# Mutations in a nanobody designed against an ASCH domain-containing protein

The target was an ASCH domain-containing protein: MKNWTLRFRQVDKKNFEEVRSGLKSTETRAATIKYRPIEVGNTLTFVCGNDRIVKKITAKYHWPNIDAMVKEIPFKQIMPSVDSVEEMKKAYASYPGYTEKIKEYGLLGFKLEGI

The starting nanobody, numbered sequentially along its chain, was: QVQLVESGGGLVQAGGSLRLSCAVSGRTFDVAEVGWFRQAPGKEREFVAGILWDGEVLYVADSAKGRFTISRDNAKNSVYLQMDSLKPEDTALYYCAAADDIVADDGEPEEDYDYWGQGTQVTVSS

The two are predicted to dock like this:
């Protein structure tokens, strides 16, 4: 079963901890070609500095935009630290190139479960 | 697709300076981070410096701190490595590489970079 590694900067340690605790139960990425081969049954290893956690992917989604995503998945399962979909959109827009990436490629979602 | 072209390498005497340039073209919105790597003869390729596409410097390797500066020119879609106080051990093939997502902030495995230039040679004579 293939494993994929996702790395967090130390300034993003809070996002890593949300994955570790299970508060964030759906990982998302702009659907660039880098992430499209990731499939159900694969594992994701999340790394932040010296910390790591492994999760199993139990579902895969592809949405054309944020509005479609949050109609299907409660936004708190994706970004537990934000208080609204508007805040979530601002967070995505703060990532380099993400507004254009989402418009061009859409969003991938991966449902996470502990091993 | 993203294309990276390095330039600015050459022969320089120890103590001298060079400025390397990395011109980025194609789908530039795919680029989140640009890094410089180098490979000396007989050695593994090593990370030198990285910068976010928005211009924030992420990291400069210990071997280069105080001597090398990474920067970005937004208007020219270019990233620069200013190399001062060059030493013979800085002799290497220098590569520009880009990642479509933000990578770790403490030195980057080369497998995290999605696009690579062909490299520019820097030779520092004693």
């Amino acid at each position: 079963m293939k494993n994929w590694t996702l790395r967090f900067r130390q300034v993003d340690k809070k996002n890593f901890e949300e994955v570790r605790s299970g508060l964030k139960s759906t990982e998302t990425r702009a659907a660039t070609i880098k992430y499209r081969p990731i499939e159900v049954g694969n594992t994701l290893t999340f790394v932040c500095g010296n910390d790591r956690i492994v999760k199993k992917i139990t579902a895969k989604y592809h949405w054309p935009n944020i509005d479609a995503m949050v109609k299907e998945i409660p936004f708190k399962q994706i970004m537990p630290s934000v208080d609204s979909v508007e805040e979530m959109k601002k967070a995505y827009a703060s990532y380099p190139g993400y507004t254009e990436k989402i418009k061009e490629y859409g969003l991938l979602g991966f449902k996470l479960e502990g091993i | 697709q993203v294309q990276l072209v390095e330039s600015g390498g050459g022969l320089v005497q120890a103590g001298g300076s060079l400025r390397l340039s990395c011109a980025v073209s194609g789908r530039t919105f795919d680029v989140a981070e640009v890094g410089w790597f180098r490979q000396a003869p007989g050695k593994e390729r090593e990370f030198v410096a990285g910068i976010l596409w928005d211009g924030e410097v992420l990291y400069v390797a210990d071997s280069a701190k105080g001597r090398f500066t990474i920067s970005r020119d937004n208007a020219k879609n270019s990233v620069y490595l200013q190399m001062d106080s060059l030493k013979p051990e800085d002799t290497a093939l220098y590569y520009c590489a880009a990642a479509d997502d933000i990578v770790a902030d403490d030195g980057e495995p080369e497998e995290d970079y999605d696009y690579w230039g062909q490299g520019t040679q820097v030779t520092v004579s004693s």

All structures and binding outcomes described here were predicted by computation rather than measured.

## 1. Tyrosine at position 105

With the starting design as the template, tyrosine in place of Asp105 sharply lowered predicted affinity. This CDR3 aspartate had rested against the target's Arg9 and hydrogen-bonded to the backbone of its Gln10. The mutant could not be placed with confidence, perhaps because the bulky ring could not reproduce that short-range bond.

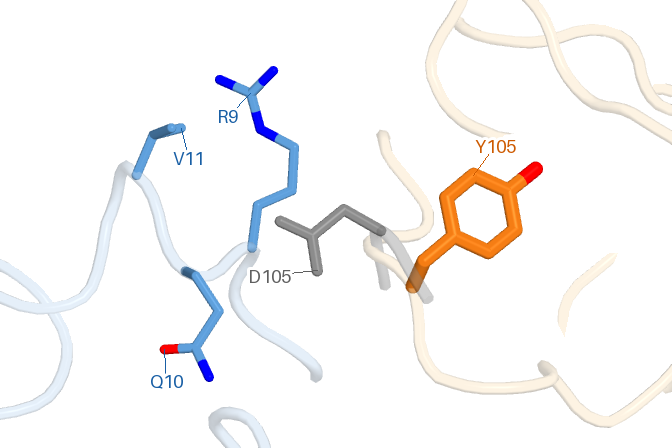
Tyrosine (orange) in place of Asp105 (gray), overlaid on the template's pose, with target Arg9, Gln10 and Val11 in blue. In every panel, a dashed line is a polar contact in that particular model; some don't hold up in repeat predictions, and the text doesn't count them.

## 2. Tyrosine at position 32

In silico, affinity declined steeply with tyrosine in place of Ala32. The alanine, in CDR1, had packed against target Pro96. No reliable binding arrangement emerged for the mutant, suggesting too little room there for an aromatic ring.

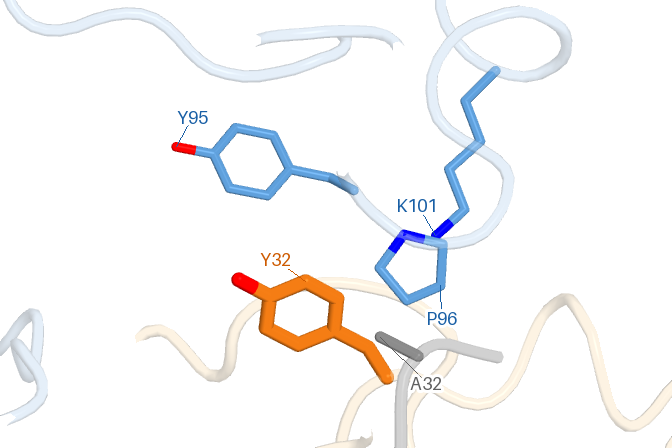
Tyrosine in place of Ala32, with target Tyr95, Pro96 and Lys101.

## 3. Isoleucine at position 105

Isoleucine in place of Asp105 appeared to compromise modelled binding severely, and left the nanobody's placement uncertain. Isoleucine's side chain cannot hydrogen-bond to the backbone of target Gln10. Together with the tyrosine result, this suggested a preference for a small acidic residue beside target Arg9.

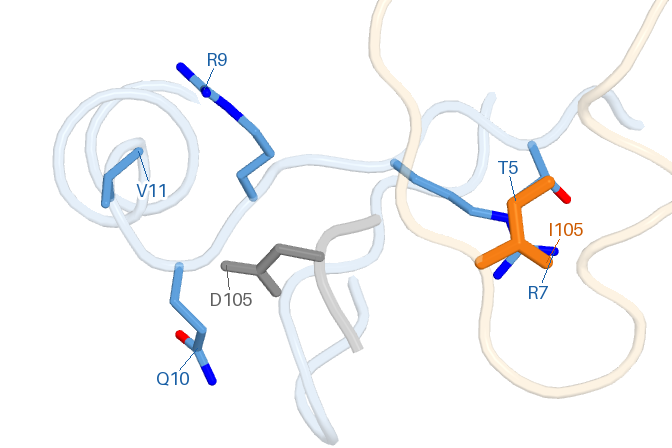
Isoleucine in place of Asp105, overlaid on the template's pose, with target Arg7, Arg9 and Gln10.

## 4. Tyrosine at position 101

The predicted outcome of tyrosine in place of Asp101 was a large loss of binding. This CDR3 aspartate had formed a salt bridge with target Arg29 and a hydrogen bond with target Tyr35. The mutant had no dependable fit, and either lost charge or added bulk could have been responsible.

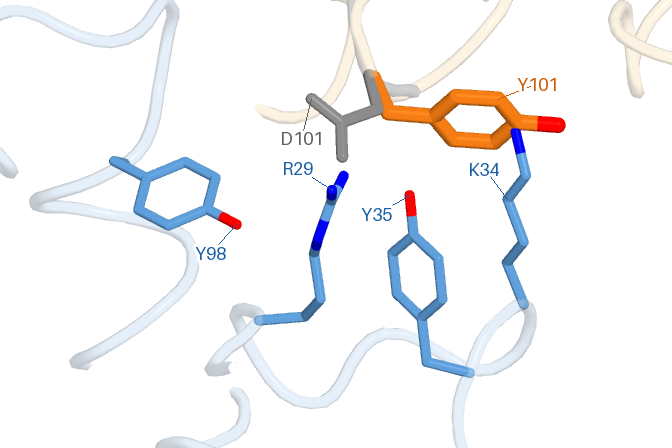
Tyrosine in place of Asp101, overlaid on the template's pose, with target Arg29, Lys34 and Tyr35.

## 5. Serine at position 101

The binder bearing serine in place of Asp101 fell far short of the template in predicted binding, again without a trustworthy placement. Because serine is small, bulk alone could not explain both losses at this position. The starting design probably depended on the charge pairing with target Arg29.

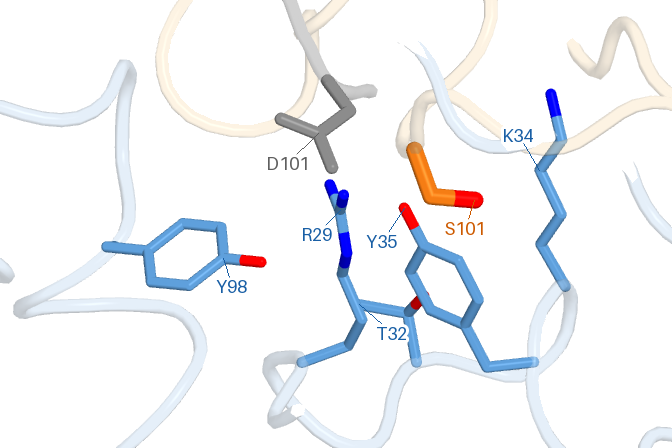
Serine in place of Asp101, with target Arg29, Thr32, Lys34 and Tyr35.

## 6. Leucine at position 30

Relative to the template, leucine in place of Asp30 raised predicted affinity. The CDR1 aspartate had touched and hydrogen-bonded to target Tyr105. Leucine gave up the bond but packed against both Tyr105 and Lys101 of the target, whose ring and aliphatic stem plausibly suited a hydrophobic partner.

Elsewhere, binder Gln1 gained a hydrogen bond to target Tyr105, while binder Asp100 settled against target Thr32 and switched its salt bridge from target Lys34 to Lys101. This mutant became the template.

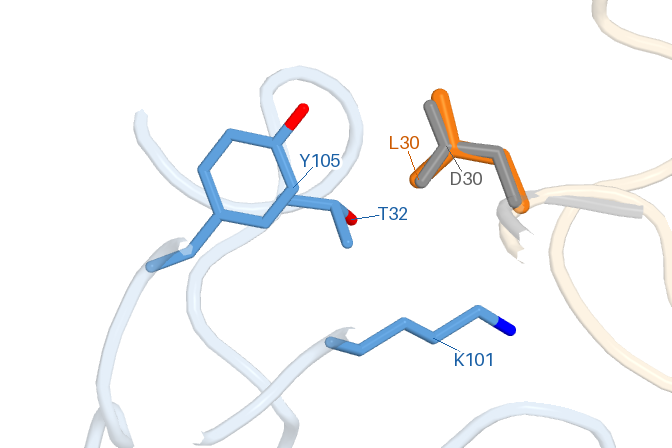
Leucine in place of Asp30, with target Thr32, Lys101 and Tyr105.

## 7. Valine at position 102

With valine in place of Ile102, computed affinity was on par with the template. Both side chains at this CDR3 position lay against target Arg9 and Pro96, so isoleucine's extra carbon seemed dispensable. The template kept isoleucine.

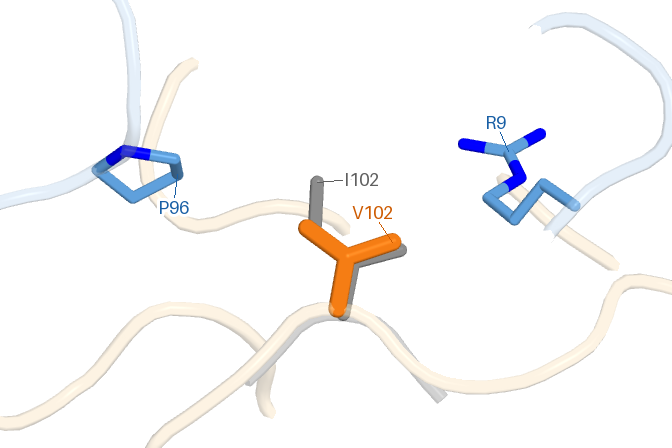
Valine in place of Ile102, with target Arg9 and Pro96.

## 8. Serine at position 101, alongside Leu30

On the Leu30 template, serine in place of Asp101 appeared neutral for predicted binding. Serine lost the salt bridge to target Arg29 but hydrogen-bonded to target Lys34 and Tyr35. Binder Glu56 gained a salt bridge to target Arg9, whereas binder Glu111 lost one to target Arg7 and binder Phe29 left target Glu104.

The contrast with mutant 5 suggested that Leu30 made the interface less reliant on Asp101. The serine was not carried forward.

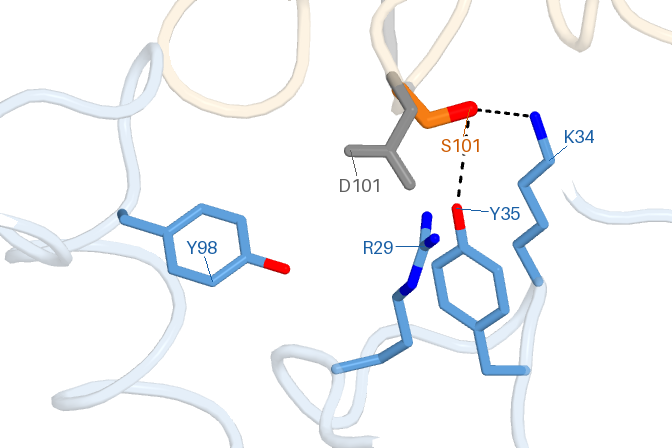
Serine in place of Asp101, with target Arg29, Lys34, Tyr35 and Tyr98.

## 9. Glutamine at position 114

Glutamine in place of Asp114 resulted in a predicted loss of binding. This CDR3 residue still lay against target Lys34, but no longer formed a salt bridge with it. Binder Asp100 also lost its packing against target Thr32 and Lys34 and its salt bridge to target Lys101, so the charge at 114 may have steadied the wider loop.

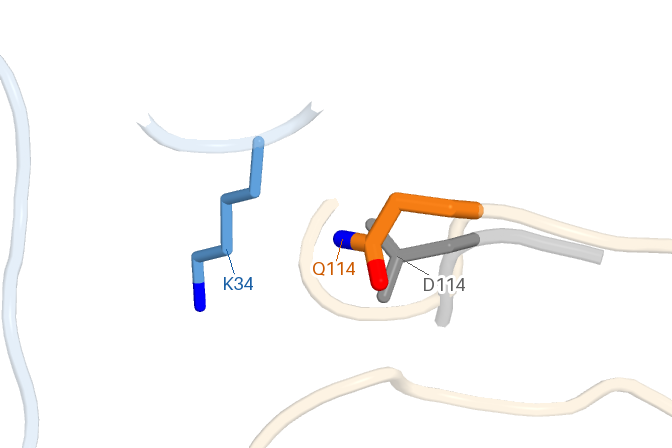
Glutamine in place of Asp114, with target Lys34.

## 10. Asparagine at position 112

The binder bearing asparagine in place of Asp112 was predicted to underperform the template by a wide margin. This CDR3 position kept its backbone hydrogen bond to target Lys34 but lost its salt bridge to target Arg7. As the two side chains are similar in size, charge was the likely cause. In addition, binder Phe29 left target Glu104, and binder Asp100 stopped packing against target Thr32 and returned its salt bridge from target Lys101 to Lys34.

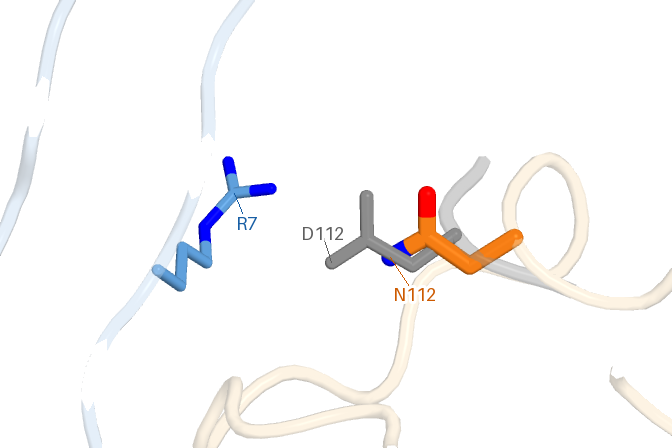
Asparagine in place of Asp112, with target Arg7.

## 11. Glutamate at position 100

With the template as the baseline, glutamate in place of Asp100 increased predicted affinity. The longer CDR3 residue kept the hydrogen bond to target Thr32, the packing against target Lys34 and the backbone hydrogen bond to target Lys101, but gave up the Thr32 packing and Lys101 salt bridge.

Binder Asp101 gained a salt bridge to target Lys34, while binder Gln1 and Asp112 lost their hydrogen bonds to target Tyr105 and Lys34, respectively. The new bridge may have helped, but these mixed changes did not clearly explain the gain. This mutant became the template.

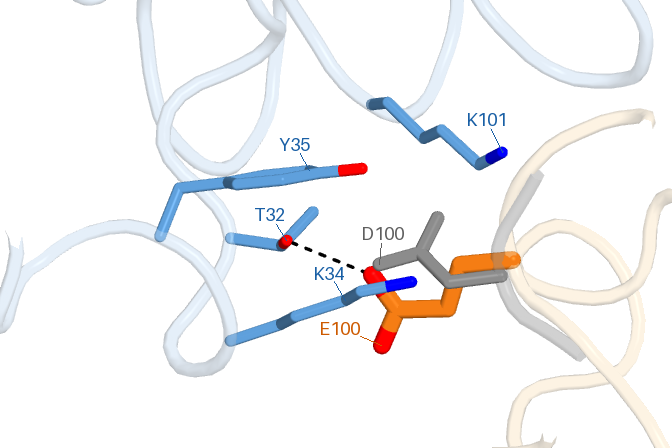
Glutamate in place of Asp100, with target Thr32, Lys34, Tyr35 and Lys101.

## 12. Methionine at position 102

In silico, the mutant with methionine in place of Ile102 roughly matched the template's affinity. Like isoleucine and valine, methionine leaned on target Arg9 and Pro96, suggesting that this surface accepted several hydrophobic shapes. The mutation was not retained.

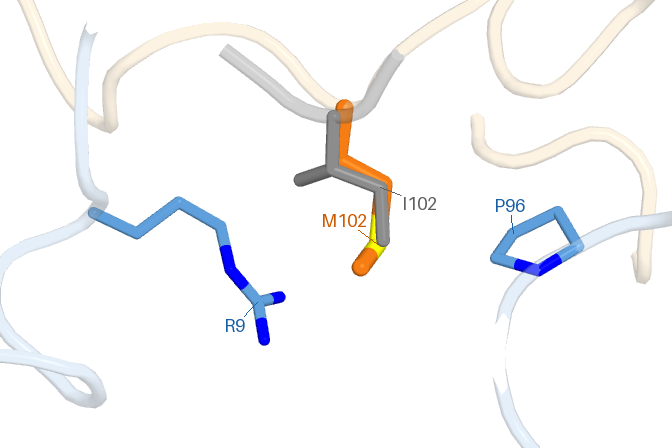
Methionine in place of Ile102, with target Arg9 and Pro96.

## 13. Glutamate at position 30

Glutamate in place of Leu30 appeared to weaken modelled binding greatly. It kept the backbone hydrogen bond to target Lys101 and the contact with target Tyr105, even adding a hydrogen bond to the latter, but no longer packed against Lys101. Both acids tried here lacked that packing and fared worse than leucine, implying that nonpolar contact mattered more than the extra bond.

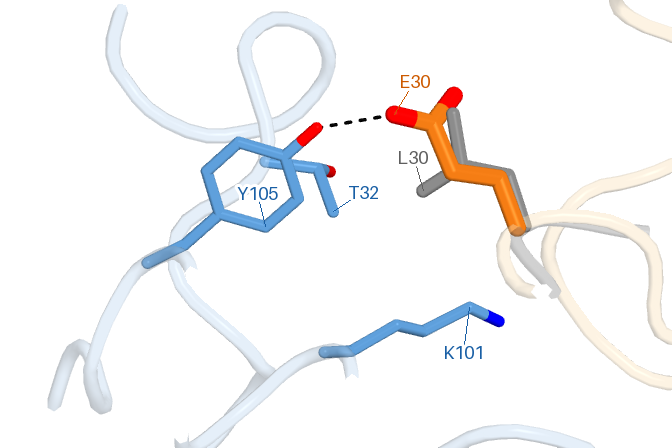
Glutamate in place of Leu30, with target Thr32, Lys101 and Tyr105.

## 14. Tryptophan at position 114

The computed outcome of tryptophan in place of Asp114 was a loss of binding. The large ring only grazed target Lys34, the salt bridge disappeared, and binder Glu100 also lost its packing against that lysine. As with glutamine, removing the negative charge seemed to loosen neighbouring contacts.

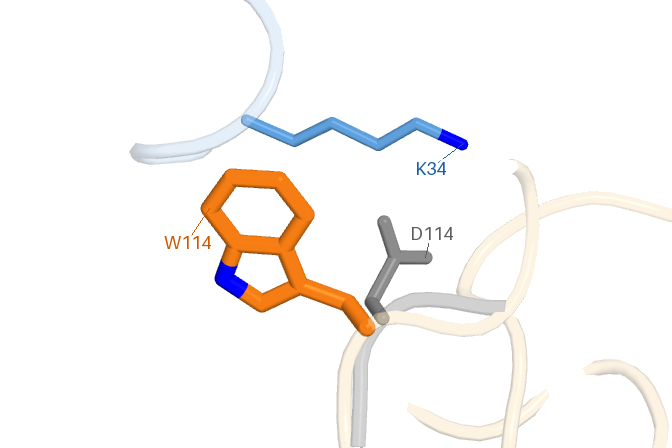
Tryptophan in place of Asp114, with target Lys34.

## 15. Lysine at position 58

The binder bearing lysine in place of Leu58 was predicted to perform like the template. This CDR2 leucine had only brushed target Arg9, and lysine made no lasting contact, consistent with a position at the edge of the interface. The template was unchanged.

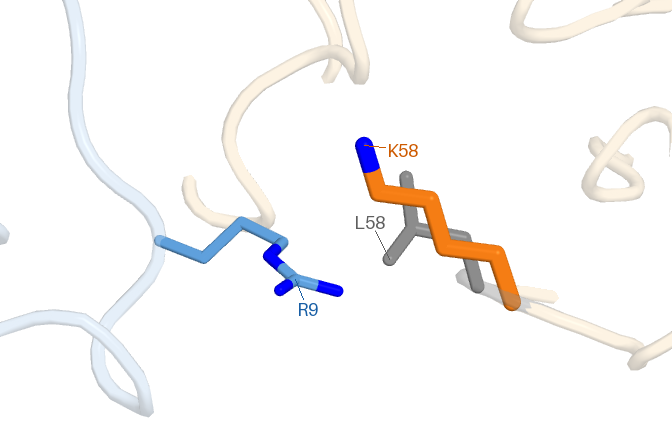
Lysine in place of Leu58, with target Arg9.

## The final design and the target's preferences

The best design carried leucine in place of Asp30 and glutamate in place of Asp100: QVQLVESGGGLVQAGGSLRLSCAVSGRTFLVAEVGWFRQAPGKEREFVAGILWDGEVLYVADSAKGRFTISRDNAKNSVYLQMDSLKPEDTALYYCAAAEDIVADDGEPEEDYDYWGQGTQVTVSS

Its predicted binding was far better than that of the starting design, although the interface was modelled with only moderate confidence.

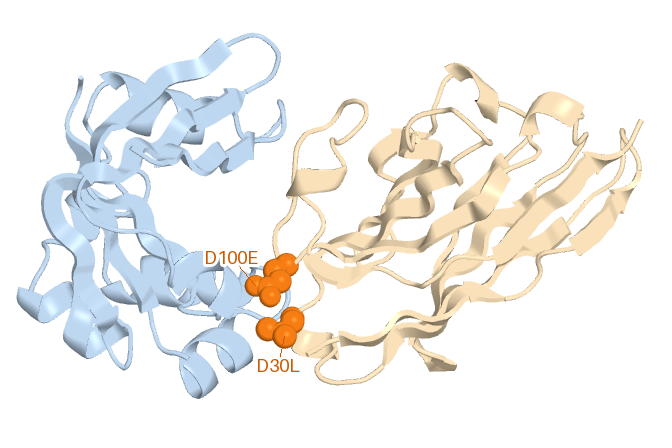
The final complex, with the target in pale blue, the nanobody in pale orange, and its Leu30 and Glu100 side chains as orange spheres.

Overall, the predictions favored an acidic CDR3 facing the target's basic residues. Binder Asp112 paired with target Arg7 and binder Asp114 with target Lys34, while binder Asp105 met target Arg9 and the Gln10 backbone. Glutamate was preferred to aspartate at binder position 100, beside target Thr32 and Lys34. Binder Asp101 bridged target Arg29 and Lys34, though serine was tolerated there on the template carrying Leu30 alone.

The predictions also favored hydrophobic side chains at three binder positions: leucine at 30 against target Lys101 and Tyr105, a small alanine at 32 against target Pro96, and isoleucine, valine or methionine at 102 against target Arg9 and Pro96. They argued against an acid at 30, a bulky aromatic ring at 32 or 101, and removal of the negative charge at 105, 112 or 114.